# Reading an antibody interface with a DNA ligase BRCT domain

The antibody Fv studied here covered a mixed surface on the BRCT domain of DNA ligase from Synechococcus sp. A largely hydrophobic patch, formed by helix, strand and loop residues, lay beside a polar edge of charged side chains and exposed backbone.

Target sequence: AVSQVLAGKKFVITGTLPTLSRQQAKAWIESRGGKVTASVSRQTDYVVVGSDPGSKLKQAQALGIPLLSEAELLALDPK

Starting Fv: VH: EVQLVESGGGLVQPGGSLRLSCAASGFLLYDFTMNWVRQAPGKGLEWVGQIRAEVSGSTTHYAESVKGRFTISRDDSKNSLYLQMNSLKTEDTAVYYCARFLYSQLGAFDYWGQGTTVTVSS VL: DIVMTQTPLSLSVTPGQPASISCKSSQSVVNSRGNTYLNWVLQKPGQSPQRLIYEVSNRASGVPDRFSGSGSGTDFTLKISRVEAEDVGVYYCMQALDGVTFGQGTKLEIK

Backbone model:
């Protein structure tokens, strides 16, 4: 693992991200101790939102889950 | 490199108006939640308000002390953040900072500008 | 509004000695998912504020390991194990769960 700055944090990715593929974003998160799940739940800490997001965006909004841009995600661990 | 540069401060009479600007470089403002924080002479930090990232709907939120008088906006084409201050009071005298907010660090401010000074005096 | 109360408001420390700053919130700064919205900010003399500690205990990049944060719920502490001359400034705790509010600040001086 590159670091543990995301240890204990659960993420969902929705839509098309500007620079990373979904798999690249998943790898970036997991290498820093985070977990990426397929479904939004009350235990989801963040939803990373790209263009043309699906139903996961609405689900996150309904549960009050913070939304992150790709840039906000990457700013968590610069470099 | 990330930089934030505030401008537009100055001397204004009570009841007057002033618009502050914050020019950002090294990142796109609409990707992040951006905040204004002020510091009265010899006093501590006081949050003024924020505008949330585009993915979060670009909603604005304000401290009670400024609600209805101050408006935060963003011009994406100029990558600039604004604070419109109306009905100014002497207690609004402060150095005003813009700061970048990281939701993912639960509200840490990772970059701050140098500040611009507003003096409200008759 | 969540009120953040710091003690002491002023602290004068001999170099090499420890320092401890308390921060108490008027209500919990923990969200429904267990995330604690408690951060520490340092403002050195004549400078803009800078990030020090985020999410209770995580040091920002470049912050020496003599700084540590701890606490839970409503009670939080910032400790400096051995104060150095460069540590002078005003330390603020802040919450970001419901809006943003800062503590009053603790001025650290070298005696």
């Amino acid at each position: 693992a590159v670091s543990q700055v995301l240890a204990g944090k659960k993420f969902v990715i929705t839509g098309t991200l500007p620079t990373l593929s979904r798999q690249q974003a998943k790898a970036w998160i997991e290498s820093r101790g985070g977990k990426v799940t397929a479904s939004v739940s009350r235990q989801t800490d963040y939803v990373v939102v790209g263009s043309d997001p699906g139903s996961k965006l609405k689900q996150a909004q309904a549960l009050g889950i913070p939304l992150l841009s790709e840039a906000e995600l990457l700013a968590l661990d610069p470099k | 490199e990330v930089q934030l540069v505030e401008s537009g401060g100055g001397l204004v009479q009570p009841g007057g108006s002033l618009r502050l600007s914050c020019a950002a470089s090294g990142f796109l403002l609409y990707d992040f939640t951006m905040n204004w924080v002020r510091q009265a002479p010899g006093k501590g930090l006081e949050w003024v308000g924020q505008i949330r990232a585009e993915v979060s709907g670009s909603t604005t939120h304000y401290a009670e002390s400024v609600k209805g008088r101050f408006t935060i906006s963003r011009d994406d084409s100029k990558n600039s953040l604004y604070l419109q201050m109306n009905s100014l009071k002497t207690e609004d005298t402060a150095v005003y900072y813009c700061a970048r907010f990281l939701y993912s660090q639960l509200g840490a401010f990772d970059y701050w500008g140098q500040g611009t000074t507003v003096t409200v005096s008759s | 509004d969540i009120v953040m109360t710091q003690t002491p408001l002023s602290l004068s420390v001999t170099p090499g000695q420890p320092a401890s700053i308390s921060c108490k919130s008027s209500q919990s700064v923990v969200n429904s998912r267990g995330n604690t919205y408690l951060n520490w900010v340092l403002q050195k003399p004549g400078q803009s504020p800078q990030r020090l500690i985020y999410e209770v205990s995580n040091r920002a990049s470049g912050v020496p390991d003599r700084f540590s944060g701890s606490g839970s719920g409503t009670d939080f502490t910032l400790k400096i194990s051995r104060v150095e001359a460069e540590d002078v400034g005003v330390y603020y705790c802040m919450q970001a769960l419901d809006g943003v509010t800062f503590g009053q600040g603790t001025k650290l001086e070298i005696k």

All structures and outcomes described here were computed from models of the interface, not measured. Binder residues carry H: for the heavy chain or L: for the light chain, and residues without a prefix belong to the target. Numbering is sequential along each chain and follows no antibody scheme.

In the starting model, the heavy chain covered Y46, V49 and much of the stretch from L67 to L76, while the light chain met the polar edge around K9, R42 and D45. Each mutant was compared with the parent sequence, meaning the best design up to that point.

## 1. H:Q105L

H:Q105, in CDR-H3, rested against L76. Engineered into the parent sequence, H:Q105L was predicted to tighten binding greatly. The leucine met the same partner, so the gain probably came from replacing a polar amide with a hydrocarbon better suited to the target's leucine. The mutation was carried forward.

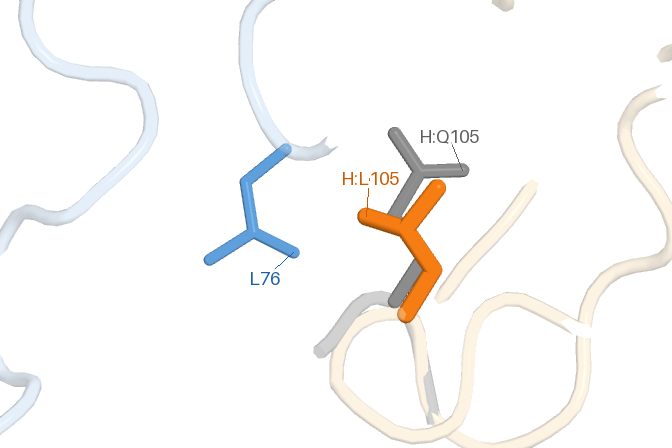
H:Q105L beside L76, with the old side chain in gray, the new one in orange and the target in blue. Each close-up shows one of several predicted models, with close polar atoms joined by dashes; a bond that most other predictions lack is treated as absent in the text.

## 2. H:D31A/H:S104Y

H:D31, in CDR-H1, lay against S69 and A71, with a backbone hydrogen bond to S69. H:S104, in CDR-H3, made a backbone hydrogen bond to Y46 and nestled among Y46, L68 and L76. With H:D31A/H:S104Y, the modelled binder was looser than the parent sequence and was set aside.

Both backbone bonds survived, but the alanine lost the aspartate's packing, and the tyrosine traded L68 and L76 for P66. The ring may have been too large for the serine's niche, although either mutation could have caused the loss.

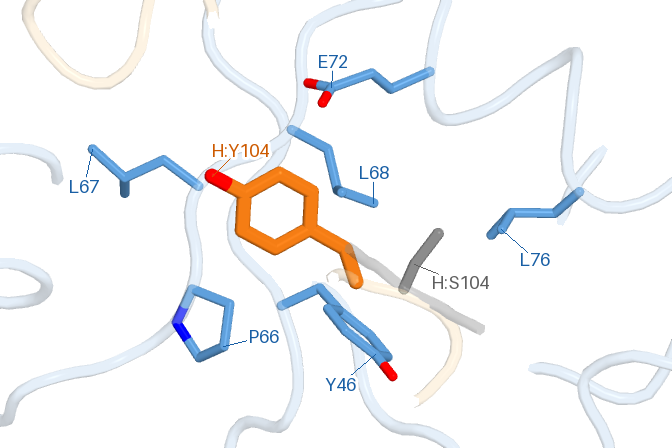
H:S104Y with target residues Y46, P66, L68 and L76 among those drawn.

## 3. H:D31P

H:D31P changed only the aspartate that contacted S69 and A71. The computed verdict was a large loss, and the aspartate stayed. The mutant could not be placed reliably on the target, so its contacts were unknown. Proline lacks an amide hydrogen and restricts the backbone, which could have disrupted the bond to S69 or the shape of the loop.

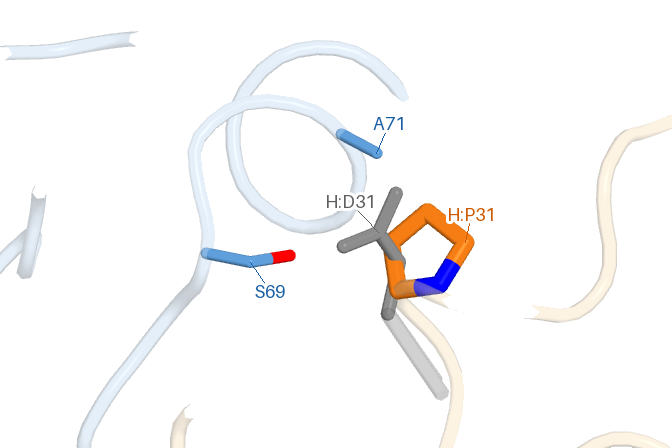
H:D31P with target residues S69 and A71.

## 4. H:Y103I/H:S104A

In CDR-H3, H:Y103 leaned on P66, while H:S104 sat among Y46, L68 and L76. H:Y103I/H:S104A was evaluated for its effect on binding, and the prediction was favorable. Both mutations joined the parent sequence.

The isoleucine contacted L68, and the alanine kept the serine's packing and backbone bond, although H:L102 lost contact with A75. Removing a hydroxyl from hydrophobic surroundings plausibly helped, but the pair did not reveal which mutation mattered.

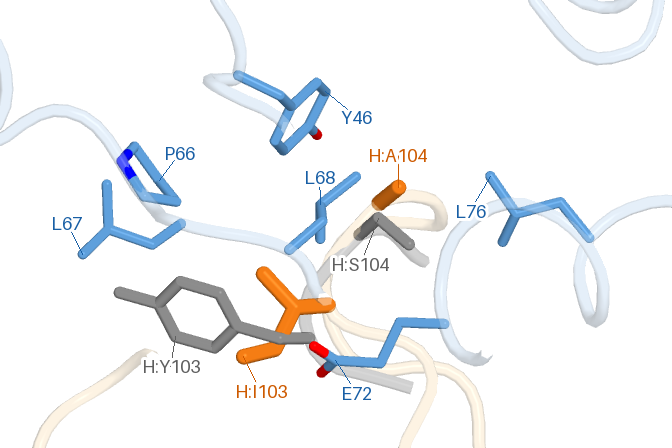
H:Y103I/H:S104A with the target surface around Y46, P66, L68 and L76.

## 5. H:L105H/L:R33Y

H:L105 touched L76. L:R33, in CDR-L1, lay against R42 and hydrogen-bonded to the backbone of G64. The H:L105H/L:R33Y mutant was predicted to be a much weaker binder than the parent sequence and was dropped.

The histidine still touched L76, while the tyrosine stayed on R42 and bonded to the backbone of L63 instead. Renewed polarity beside L76 and a rigid ring at the polar edge were both plausible costs.

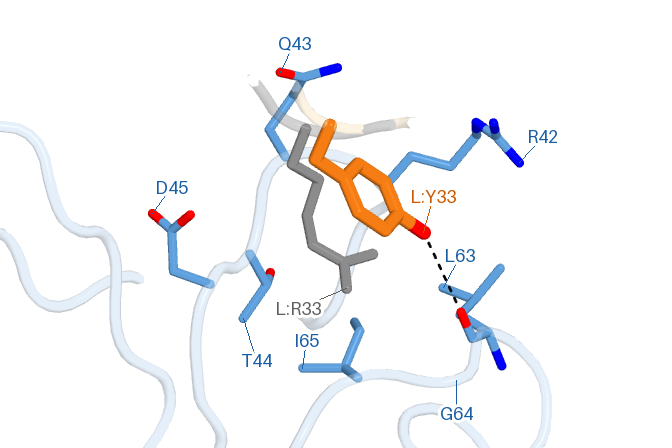
L:R33Y with target residues including R42, L63 and G64.

## 6. H:V55N/L:R33Y

H:V55, in CDR-H2, fitted against V49, L68 and S69, and L:R33 engaged R42 and G64. By the model's reckoning, H:V55N/L:R33Y bound far more weakly than the parent sequence, which was retained.

The asparagine only grazed the valine's patch. The tyrosine kept R42 without bonding to G64, and L:N35 lost its hydrogen bond to D45. An amide probably suited the hydrophobic patch poorly, but with both regions disturbed, the blame could not be divided.

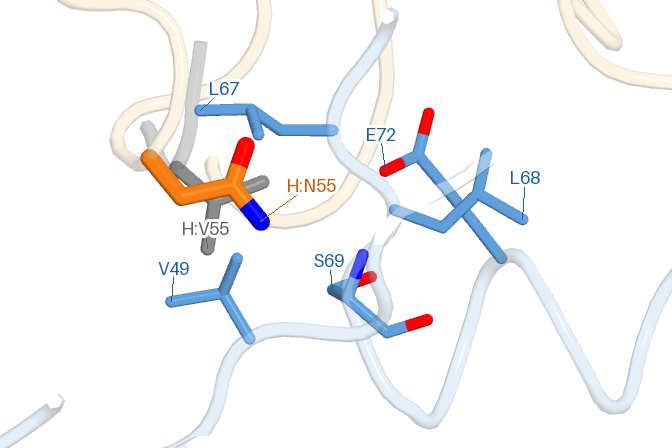
H:V55N with target residues V49, L67, L68, S69 and E72.

## 7. H:Y30K

H:Y30, in CDR-H1, had no consistent contact with the target. Introduced into the parent sequence, H:Y30K preserved predicted binding and was not adopted. The lysine found no partner either, which probably explained the tolerance. H:V55 lost its contact with V49 at no evident cost.

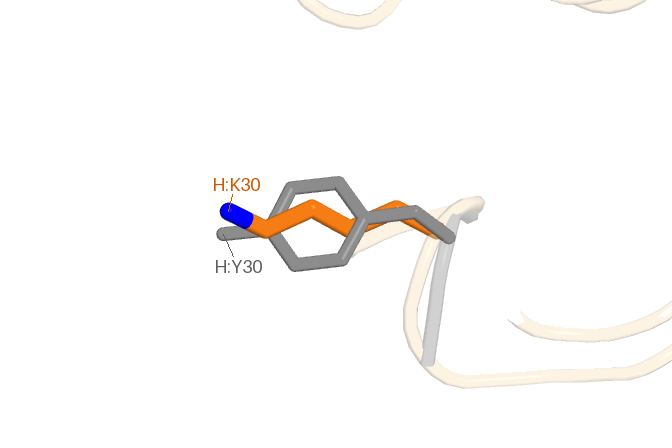
H:Y30K, with no target residue near enough to draw.

## 8. L:G99L

L:G99, in CDR-L3, made no lasting contact with the target. When L:G99L was evaluated, the modelled binder was about as tight as the parent sequence, so glycine remained. The leucine did not engage the target either, and a hydrophobic side chain generally needs a surface to bury itself against before it can help.

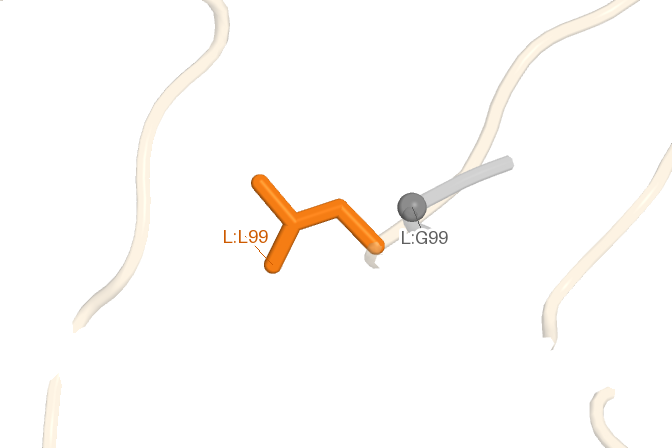
L:G99L, with no target residue within drawing range.

## 9. L:R33Y/L:E55Y

L:R33 contacted R42 and G64, while L:E55, in CDR-L2, formed a salt bridge with K9. For L:R33Y/L:E55Y, the computed verdict was a large loss, and neither mutation was kept.

The salt bridge became a hydrogen bond, and L:Y33 touched R42 without bonding to G64. The bond from L:N35 to D45 also disappeared, as did the packing of H:I103 against L68. All three mutants containing L:R33Y had fared badly, which cast suspicion on that tyrosine, although it was not tested alone.

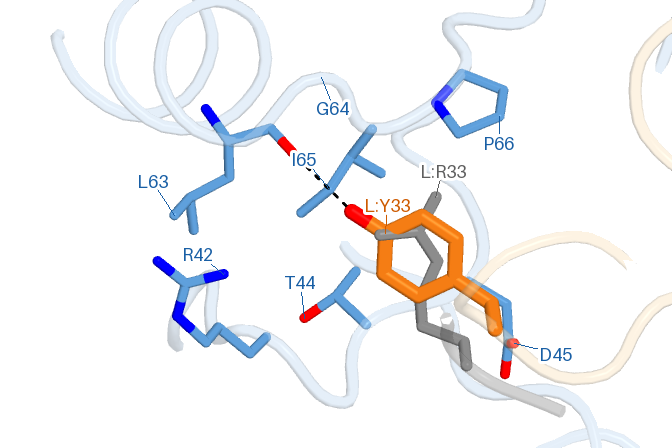
L:R33Y with target residues including R42, D45 and G64.

## 10. H:L105Y

H:L105Y put an aromatic ring in place of the leucine resting on L76. The predicted effect on binding was neutral, and leucine was retained.

The tyrosine packed against L76 and hydrogen-bonded to its backbone, while L:R33 gained contact with I65. Since leucine and tyrosine did similarly and glutamine did much worse, this position seemed to reward nonpolar surface more than hydrogen bonding.

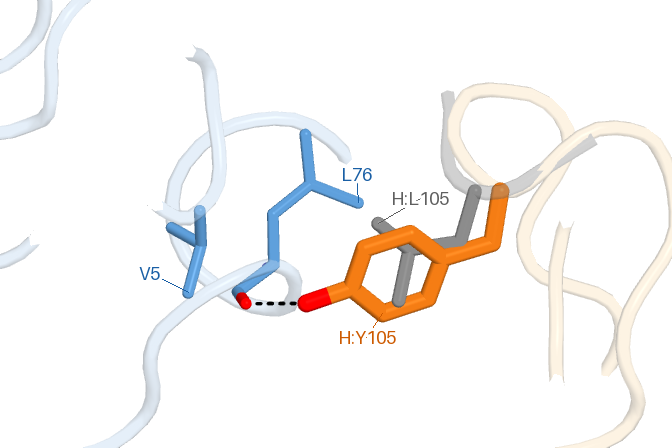
H:L105Y with target residues V5 and L76.

## 11. H:I103Q

H:I103 lay against L68. The H:I103Q mutant was essentially no different from the parent sequence in computed binding and was not carried forward.

The glutamine touched P66 and hydrogen-bonded to the backbone of L67, and L:R33 picked up Q43 and D45. The new interactions may simply have offset the lost packing and the cost of stripping water from an amide.

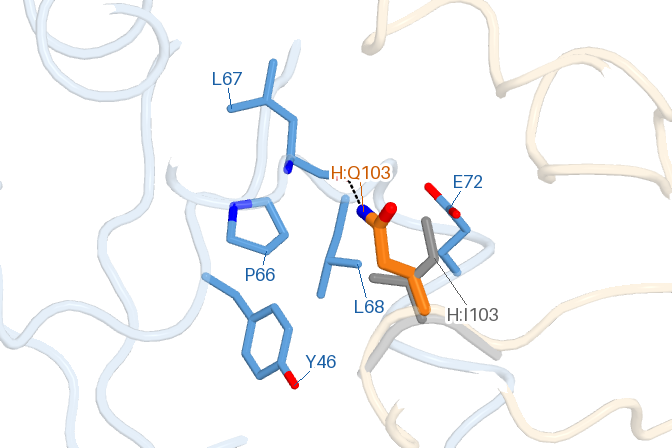
H:I103Q with target residues including P66, L67 and L68.

## 12. H:L106G

H:L106, in CDR-H3, only brushed Y46. By the model's reckoning, the H:L106G mutant was a stronger binder, and it became the parent sequence.

The glycine had no regular target contact. Elsewhere, L:R33 gained I65 and H:I103 lost L68, shifts that did not explain the improvement. One possibility was that removing the side chain let the loop settle with less strain.

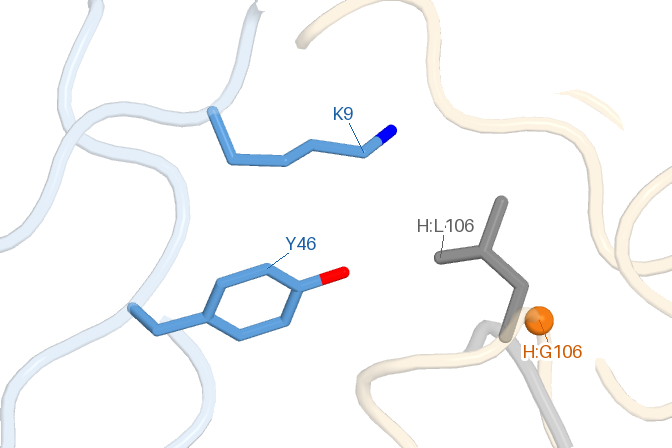
H:L106G with target residues K9 and Y46.

## 13. L:Y54F

The framework residue L:Y54 made glancing contact with V5. Built into the parent sequence, L:Y54F left predicted binding about the same and was not adopted. The phenylalanine packed more definitely against V5, but this peripheral contact apparently added little.

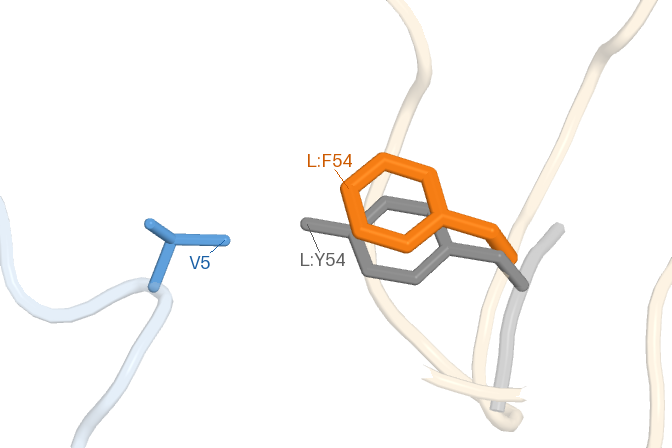
L:Y54F beside target residue V5.

## 14. L:E55I

L:E55I replaced the glutamate that paired with K9. The resulting binder was modelled as about as tight as the parent sequence, which stayed unchanged.

The isoleucine made no stable target contact, so the salt bridge appeared dispensable, perhaps because water competes well for exposed charges. This also suggested that losing the bridge was not enough to explain mutant 9, although the parent sequence had changed since then.

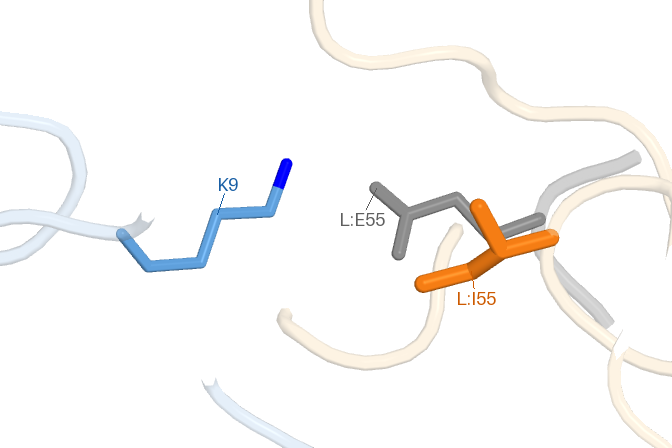
L:E55I beside target residue K9.

## 15. H:F32V

H:F32, in CDR-H1, spread across the helical residues A71, E72 and A75. The computed verdict on H:F32V was a loss, so phenylalanine stayed.

The valine reached only E72. Alanines leave a shallow, open surface on a helix, which a broad ring could probably cover better than a short, branched side chain.

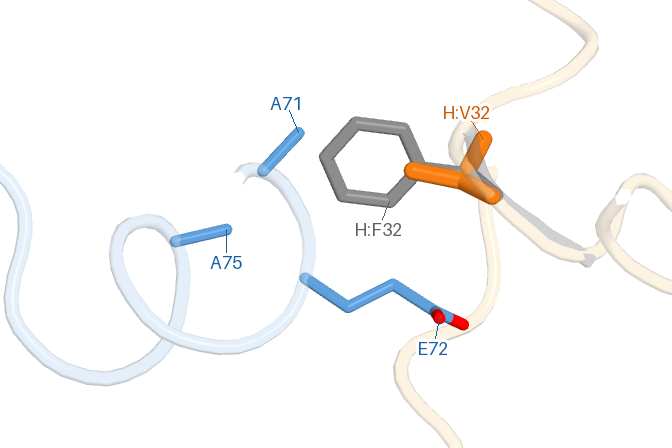
H:F32V with target residues A71, E72 and A75.

## 16. L:R33S

In this parent sequence, L:R33 rested against I65. L:R33S was evaluated for its effect on binding, and the prediction was neutral, leaving arginine in place.

The serine hydrogen-bonded to the backbones of R42 and T44. Neither arginine's length nor its charge seemed essential, so any harm from L:R33Y more likely came from adding the ring than from removing the arginine.

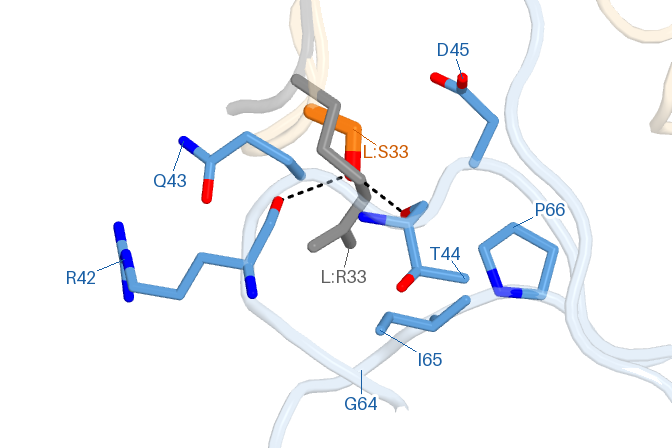
L:R33S with target residues including R42, T44 and I65.

## The best design and what this target wanted

The best design was mutant 12, carrying H:Y103I/H:S104A/H:Q105L/H:L106G. Its interface was modelled with confidence, and its predicted binding was far better than that of the starting Fv.

Final sequence: VH: EVQLVESGGGLVQPGGSLRLSCAASGFLLYDFTMNWVRQAPGKGLEWVGQIRAEVSGSTTHYAESVKGRFTISRDDSKNSLYLQMNSLKTEDTAVYYCARFLIALGGAFDYWGQGTTVTVSS VL: DIVMTQTPLSLSVTPGQPASISCKSSQSVVNSRGNTYLNWVLQKPGQSPQRLIYEVSNRASGVPDRFSGSGSGTDFTLKISRVEAEDVGVYYCMQALDGVTFGQGTKLEIK

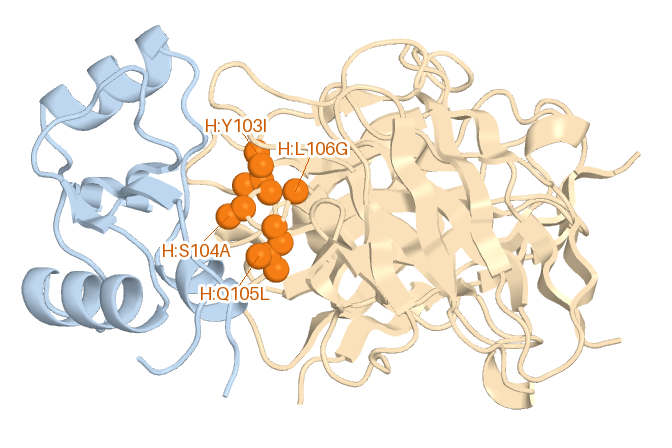
The final complex, with the target in pale blue, the binder in pale orange and side chains that differ from the start as orange spheres.

The predictions favored well-fitted nonpolar contacts from the heavy chain. The clearest preferences were leucine or tyrosine at H:105 against L76 and the broad ring of H:F32 across A71, E72 and A75. Paired mutations gave less direct support for a small residue at H:104 among Y46, L68 and L76, a compact hydrophobic one at H:55, and aspartate at H:31 beside S69. Glycine was preferred to leucine at H:106, while H:103 accepted isoleucine or glutamine. H:L102 also covered A75 and L76 in the final model, but was never varied.

At the polar edge, the models tolerated serine at L:33 and, separately, the loss of the K9 salt bridge. L:N35 bonded to K9 and D45, though its importance was not tested directly. Mutations at H:30 and L:99, away from the target, brought no predicted benefit.

The predictions argued against proline at H:31, valine at H:32 and glutamine at H:105. With less certainty, they also disfavored tyrosine at H:104 or L:33, asparagine at H:55 and histidine at H:105.